# Shaping a minibinder against ribosomal protein bS6

A tryptophan on the face of a β-sheet marked the binding site on bS6, a protein of the small ribosomal subunit from Pseudomonadota. Around it lay a mostly hydrophobic surface with scattered charges, bordered by loops and a helix.

Target sequence: MALYEHVFLARQDLSQSQVDALAAAATEIVESNQGKVTKTETWGLKNLAYKIKRNRKAHFVMLNIECAGDVVAELERQTQINEDVIRYMTIRVDEHETGPSVMMRKNDRDQRRRRDREN

Starting binder, 64 residues: QNYEVLEYFSKAVLKRLASFPPNKEGFEQFKLTVKIFAHGAGGKYRYTDKEFLELWKYVKKEYQ

Predicted starting complex, target first:
Amino acid sequence: MALYEHVFLARQDLSQSQVDALAAAATEIVESNQGKVTKTETWGLKNLAYKIKRNRKAHFVMLNIECAGDVVAELERQTQINEDVIRYMTIRVDEHETGPSVMMRKNDRDQRRRRDREN
Amino acid sequence: QNYEVLEYFSKAVLKRLASFPPNKEGFEQFKLTVKIFAHGAGGKYRYTDKEFLELWKYVKKEYQ
């Protein structure tokens, strides 16, 4: 059992509901193999530095995962064949952050500003 | 030097990147990991090896 961060980038043209389904599918792979997903963050639609598979933007999703290394291998195998995912990375870490990441705090601040202006 | 790409890394990942061995293999691992996230920095990131080395030195200094 070890701790991982898994980030995947999904096609620009997906709806939020489709992106959420990708996160749920990744979670199911981990949790059906005796692992845990302890945090899921949707970082939103972000610009890319260059095109990846004809996308100029991508939906970023981050999962904090606790599992055996062979479960990471299976997650990456399934992710690699998923045509909706254009890039991914999994890295082993010594600990997970307990609260929202910097990216989520930045996103939440921006959303509050937008809502305040609409009121 | 644009360090904005580091916003996509948790502190835990940054500590891992700082811990890669100070050799060619460690540098190649650092570059590969950063390139995966560089796409999401909201701008154009084209790092030379010199620029990657400077970024890695910064990460080692701040998170080792």
């Amino acid at each position: 059992m070890a701790l991982y961060e898994h980030v995947f980038l999904a096609r620009q043209d997906l709806s939020q509901s489709q992106v959420d389904a990708l996160a749920a599918a990744a979670t199911e792979i981990v949790e059906s193999n005796q692992g845990k997903v302890t945090k899921t963050e949707t970082w939103g639609l972000k610009n890319l530095a260059y095109k990846i598979k004809r996308n100029r933007k991508a939906h970023f999703v981050m999962l904090n995962i606790e599992c055996a290394g062979d479960v990471v291998a299976e997650l990456e195998r399934q992710t690699q064949i998923n045509e909706d995912v254009i890039r991914y990375m999994t890295i082993r870490v010594d600990e997970h952050e307990t609260g929202p990441s910097v990216m989520m705090r930045k996103n939440d601040r921006d959303q509050r500003r937008r809502r305040d202006r609409e009121n | 030097q644009n360090y904005e790409v580091l916003e996509y890394f948790s502190k835990a990942v940054l500590k891992r990147l700082a811990s890669f061995p100070p050799n060619k293999e460690g540098f190649e691992q650092f570059k590969l990991t950063v390139k995966i996230f560089a796409h999401g920095a909201g701008g154009k990131y084209r790092y030379t090896d010199k620029e990657f080395l400077e970024l890695w030195k910064y990460v080692k200094k701040e998170y080792q």

Structures were predicted and binding outcomes inferred from them; nothing was measured.

In the starting complex, binder helix 1 met the target helix at M103 and K106, and helix 2 lay against target I91 and V93. Helix 3 crossed the sheet over target W43 and M89 and reached the loop bearing Y50. Each candidate was made from the running best, initially this design, and compared with it.

## 1. K44Y

Once K44Y was made, the binder was predicted to grip the target about as tightly as the running best did. The binder's loop lysine had no steady partner, whereas tyrosine rested against target A49, as did neighboring binder Y45. These added contacts brought no evident advantage, and the substitution was not kept.

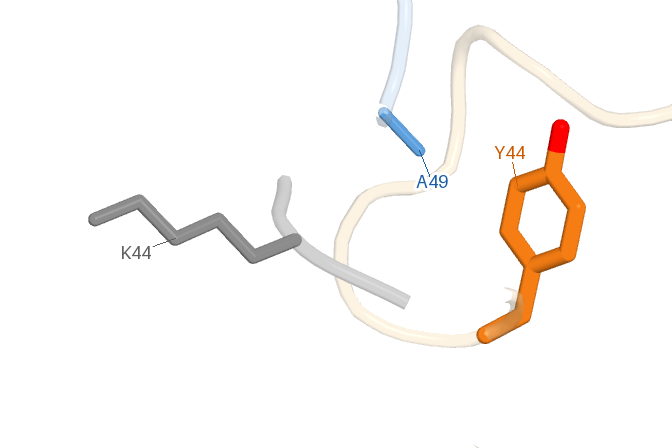
K44Y beside target A49, with the old binder laid onto the new pose, the old side chain gray, the new one orange and the target residue blue. These views use one predicted model apiece and draw its polar contacts as dashes; the text follows the consensus of the predictions, so the two can differ.

## 2. K44T

As the K44T variant, the binder was expected to bind as before. Neither lysine nor threonine made a lasting contact with the target. The similar showing of three quite different side chains suggested that position 44 contributed little, and the starting design remained the running best.

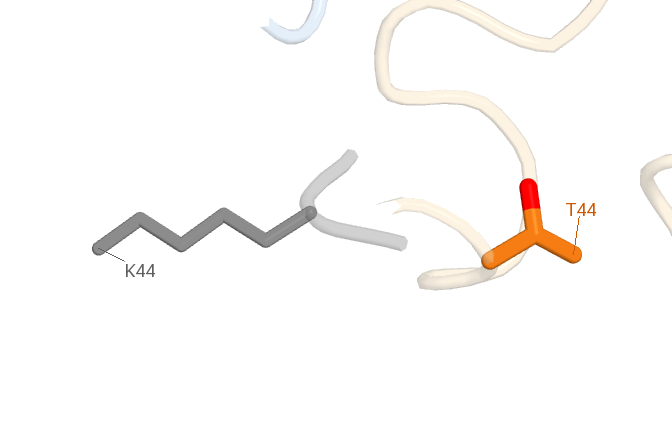
K44T with the old binder laid onto the new pose and no target residue near enough to draw.

## 3. Y8Q+G40I

Predicted affinity following Y8Q+G40I turned out lower. Binder Y8 had leaned on target M103, while G40 in helix 3 had grazed target K46, N47 and F60. The candidate could not be placed reliably, so its contacts were unknown. Removing an aromatic ring or crowding the space beside the glycine could each have hurt, and neither substitution was kept.

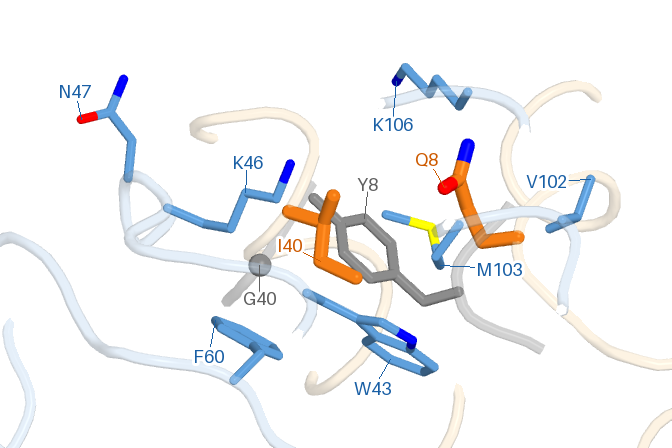
Y8Q+G40I with target W43, K46, N47, F60, V102, M103 and K106.

## 4. K35D

Modelled binding with K35D improved greatly. The lysine in binder helix 3 had lacked a steady contact. Aspartate formed a salt bridge with target R87 and lay against target Y50, to which it also hydrogen-bonded. Elsewhere, binder L32, I36 and F37 gained contacts with target R87, Y88 and M103, respectively.

Reversing the charge near an arginine probably turned an unproductive position into an anchor for the helix. This candidate became the running best.

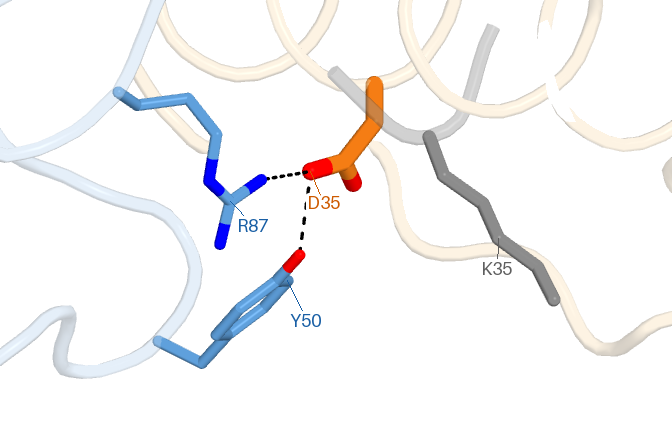
K35D with target Y50 and R87.

## 5. A41K

For A41K, the predicted outcome was a large loss of affinity. Alanine in binder helix 3 had just brushed target M103. Lysine found no stable partner, and binder F20, L32 and F37 lost touch with target I91, R87 and M103, respectively. A long, positive side chain may have fitted poorly beside a target helix that already carried K106. Alanine was retained.

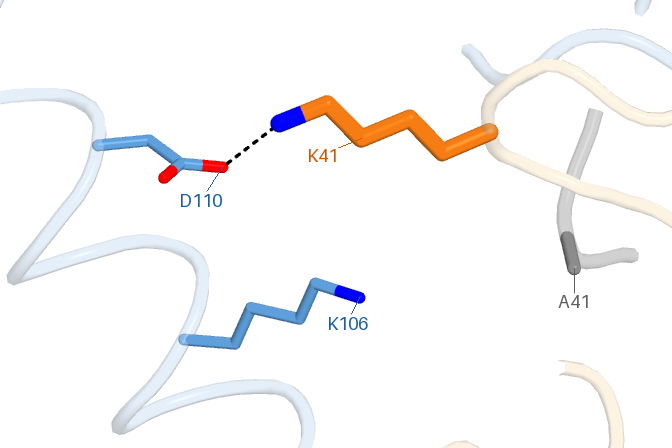
A41K with target K106 and D110, the old binder superimposed on the new pose.

## 6. E7M

Carrying E7M, the binder was predicted to bind far worse than the running best. Glutamate in binder helix 1 had made a salt bridge with target K106, whereas uncharged methionine only skimmed target V102. Binder L32 and F37 also parted from target R87 and M103. The charge pair appeared to help secure this edge of the interface, and E7 stayed.

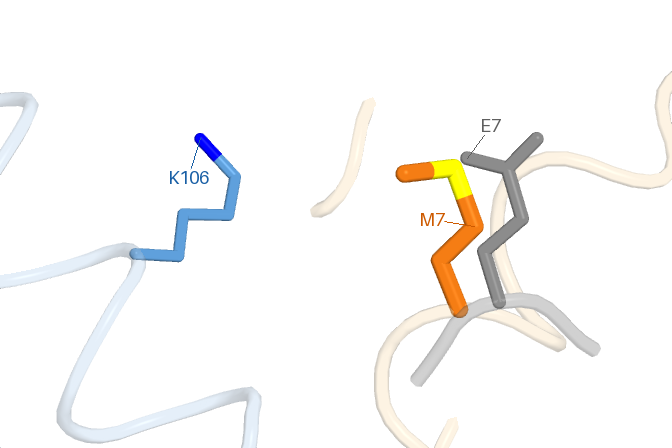
E7M with target K106.

## 7. F37Y

Once F37Y was made, the binder was expected to grip more tightly than the running best did. Phenylalanine in binder helix 3 had nestled among target W43, M89 and M103. Tyrosine preserved the W43 and M103 contacts and added a hydrogen bond to target E5.

Its hydroxyl probably supplied a partner for that carboxylate while the ring continued to cover hydrophobic surface. The gain came despite binder R16 approaching the similarly charged target R92. F37Y joined K35D in the running best.

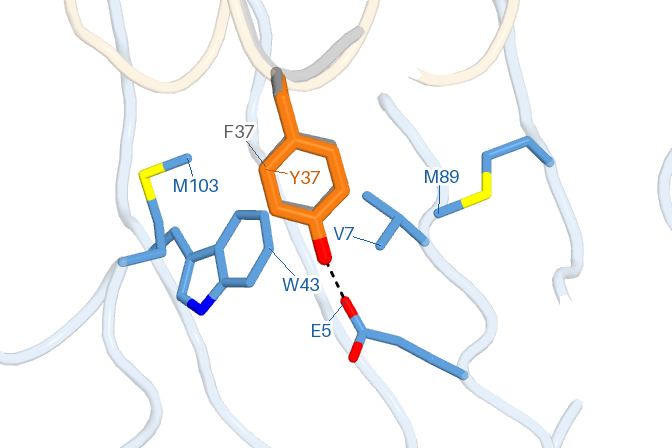
F37Y with target E5, V7, W43, M89 and M103.

## 8. R16F+T33A

As the R16F+T33A variant, the binder was computed to bind much more loosely. R16 in binder helix 2 had formed a salt bridge with target D94 and a hydrogen bond to the backbone of target R92. Phenylalanine kept the packing against target I91 and R92 but could make neither polar interaction.

Binder A33 touched target M89 as threonine had, while binder L17 and F20 lost target I91. The missing arginine was a plausible cause, although the pairing left this unresolved. Both substitutions were dropped.

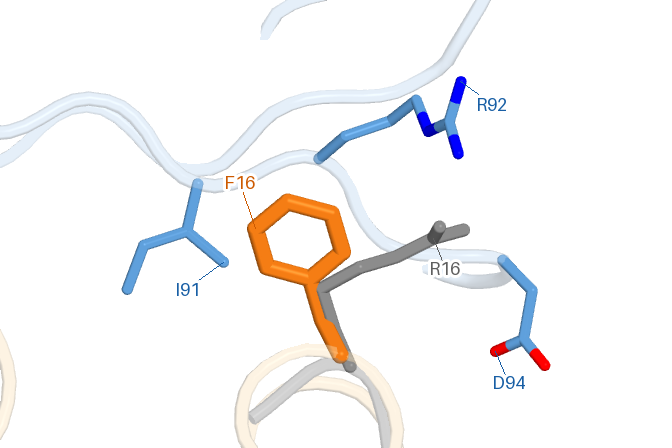
R16F with target I91, R92 and D94.

## 9. L17K

Predicted affinity following L17K turned out much lower. Leucine in binder helix 2 had rested on target I91; lysine lay against target D94 instead, and the binder shifted. Binder F9 gained contacts with target V102 and M103, but E7 lost its salt bridge and Y8 came away from target M103 and K106. Putting a charge at a hydrophobic contact thus seemed to disturb even the neighboring helix. Leucine was retained.

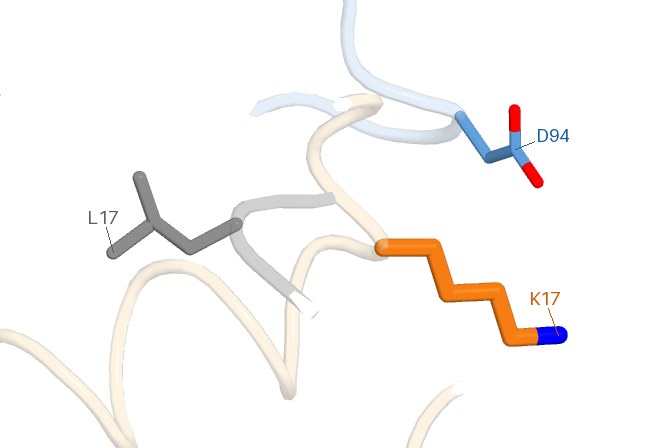
L17K with target D94, the old binder laid onto the new pose.

## 10. R16E+L17Y

Modelled binding with R16E+L17Y worsened sharply. Binder Y17 still met target I91, and E16 still lay along target I91 and R92, but arginine's backbone hydrogen bond and salt bridge were gone. Glutamate may also have been repelled by target D94. This agreed with candidate 8, although the bulkier residue at position 17 could have contributed. The pair was set aside.

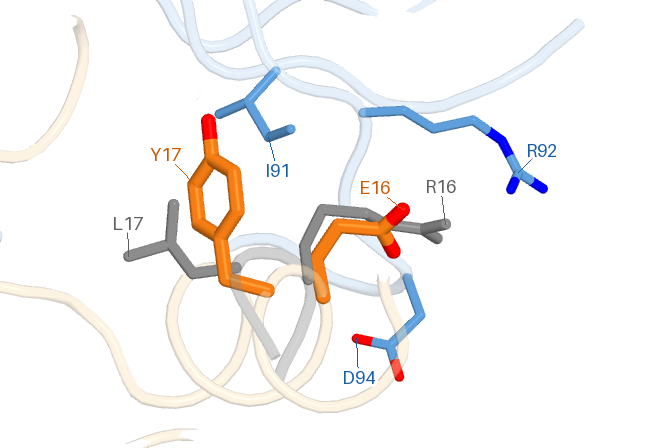
R16E+L17Y with target I91, R92 and D94.

## 11. R46K

For R46K, the prediction was essentially unchanged affinity. Arginine and lysine in this binder loop both leaned against target Y50. Each offered a long, flexible chain ending in a positive charge, which apparently made them interchangeable here. The running best kept R46.

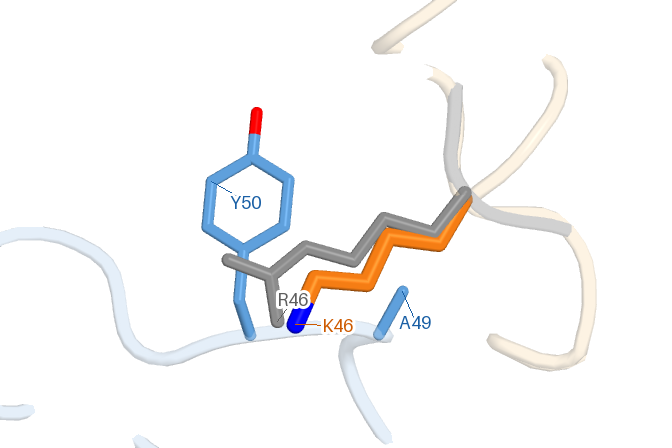
R46K with target A49 and Y50.

## 12. V13A+R46P

Carrying V13A+R46P, the binder was expected to bind worse than the running best. Alanine in binder helix 2, like valine before it, made only glancing contact with target E5, I91 and V93, and proline still touched target Y50. Binder S10 and A12 gained contacts, while R16 lost its packing against target R92 and Y37 against target M103.

These changes offered no clear explanation. Either a smaller side chain or a more constrained loop might have been responsible, and neither substitution was kept.

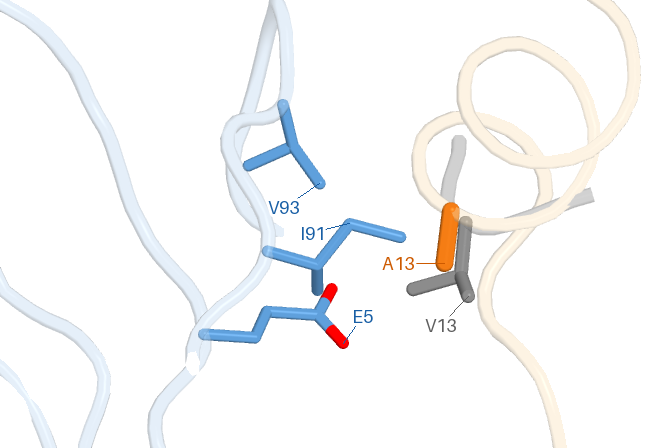
V13A with target E5, I91 and V93.

## 13. T33F

Once T33F was made, the binder was predicted to grip far more loosely than the running best did. Threonine in binder helix 3 had sat on target M89, and phenylalanine reached both M89 and I91. Binder G43 gained a backbone hydrogen bond with target N47, but binder F20 lost target I91, and L32 lost target R87 and M89. The large ring may have made room for itself at its neighbors' expense. Threonine stayed.

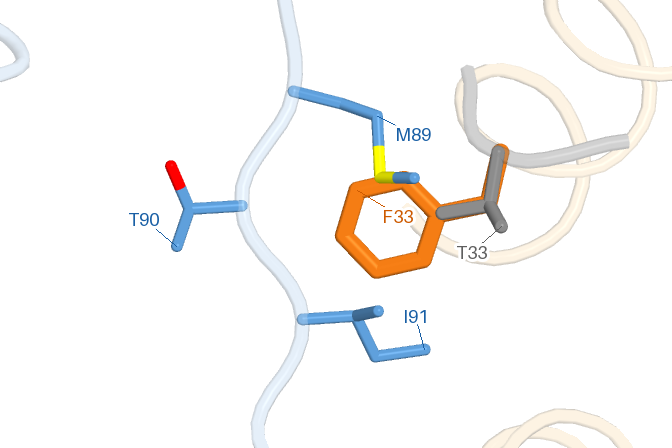
T33F with target M89, T90 and I91.

## 14. L32F+T33I

As the L32F+T33I variant, the binder was computed to bind much as before. Binder F32 added target Y88 to leucine's contacts with R87 and M89, and I33 reached target I91 as well as M89. Meanwhile, binder F20 and I36 lost target I91 and L9, respectively.

Isoleucine, β-branched like threonine, perhaps fitted position 33 more easily than phenylalanine had, though compensation by F32 could not be excluded. The pair was not carried forward.

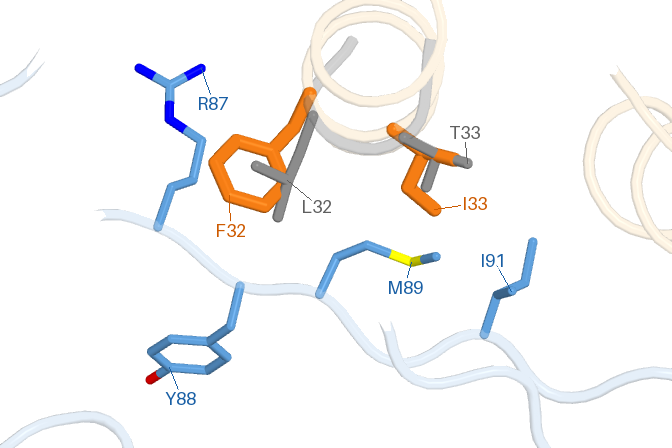
L32F+T33I with target R87, Y88, M89 and I91.

## 15. Y37D

Predicted affinity following Y37D turned out far lower. Binder Y37 had contacted target W43 and M103 and hydrogen-bonded to target E5. No dependable pose emerged for the candidate. Aspartate presumably failed to cover the hydrophobic patch and brought a negative charge toward E5, problems that neither phenylalanine nor tyrosine posed. Y37 was retained.

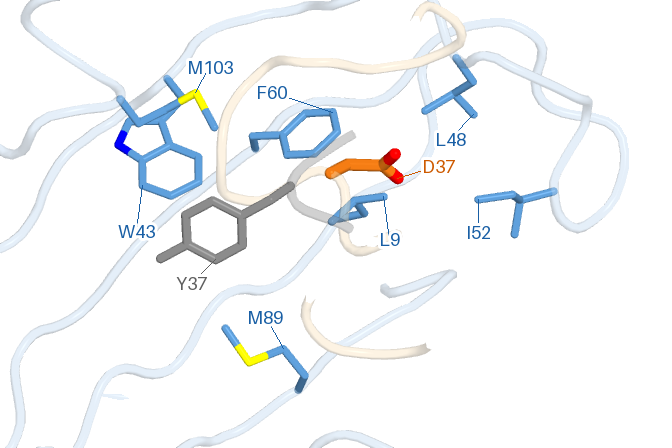
Y37D laid onto the earlier design's pose, with target L9, W43, L48, I52, F60, M89 and M103.

## 16. F9M+D35Y

Modelled binding with F9M+D35Y improved. At binder loop position 9, methionine brushed target V102 just as phenylalanine had. At position 35, tyrosine gave up aspartate's salt bridge to target R87 and hydrogen bond to Y50, and lay against target A49 and Y50. Binder G43 gained a backbone-to-backbone hydrogen bond with target N47, and R46 reached target A49, although binder L17 and F20 left target I91 and L32 left R87.

Closer engagement of the target loop may have outweighed those losses, which suggested that position 35 could serve through either charge pairing or aromatic packing. Neither substitution was tested alone, so neither could take the credit. Both entered the running best.

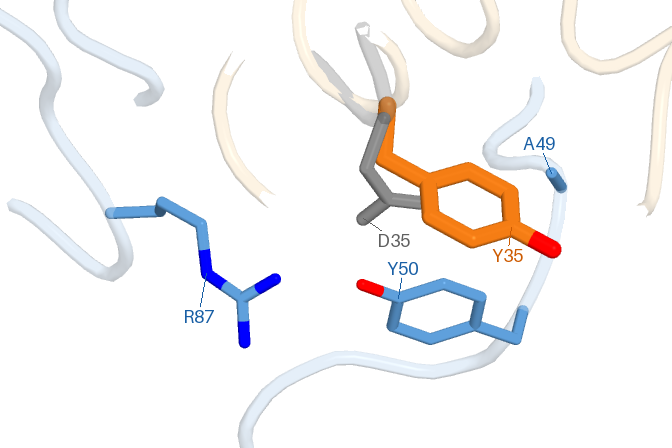
D35Y with target A49, Y50 and R87.

## 17. Y8W

For Y8W, the predicted outcome was no appreciable change in affinity. Tryptophan in binder helix 1 rested against target M103 and K106, the same partners tyrosine had. The smaller aromatic side chain apparently covered this surface well enough, and Y8 was kept.

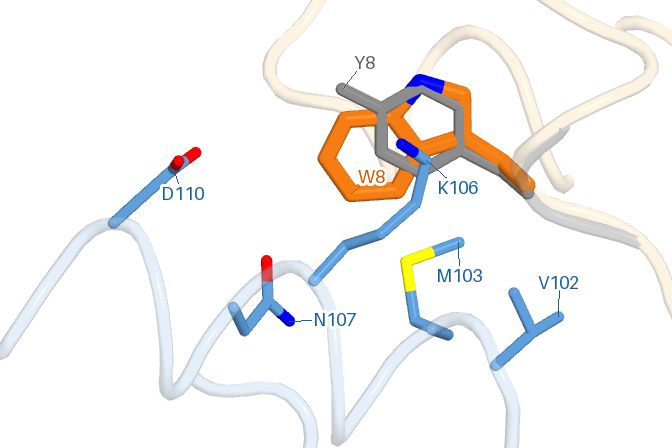
Y8W with target V102, M103, K106, N107 and D110.

## The best design and what the target favored

Candidate 16 was the best overall. It differed from the start by F9M+K35Y+F37Y and was predicted to bind far better, with a confidently modelled interface.

Final binder sequence: QNYEVLEYMSKAVLKRLASFPPNKEGFEQFKLTVYIYAHGAGGKYRYTDKEFLELWKYVKKEYQ

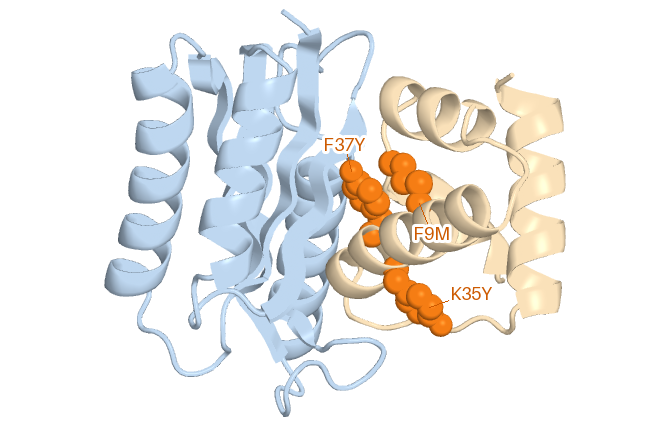
The whole final complex, with the target pale blue, the binder pale orange and the side chains that differ from the start as orange spheres.

The predictions favored an interface centered on binder helix 3. Position 37 called for an aromatic ring over target W43 and M89, preferably tyrosine for its hydrogen bond to E5. Binder I36 and H39, never varied, covered the adjoining sheet and loop. Position 35 did best with a side chain that engaged target Y50: aspartate, which also paired with target R87, or tyrosine, tested only alongside binder M9.

On the flanks, the predictions favored glutamate at binder position 7 opposite target K106, tyrosine or tryptophan at 8, and leucine over lysine at 17. Arginine at 16, near target I91, R92 and D94, also appeared valuable, though it was only replaced in paired substitutions.

The changes to avoid were lysine at binder position 17 or 41, methionine at 7, phenylalanine at 33 and aspartate at 37, with less certain evidence against enlarging G40 or introducing V13A or R46P. Position 44 tolerated both replacements, and 46 accepted lysine. Reaching more target residues did not by itself raise predicted affinity; the favored side chains seemed to match the local charge, shape and hydrogen-bonding partners.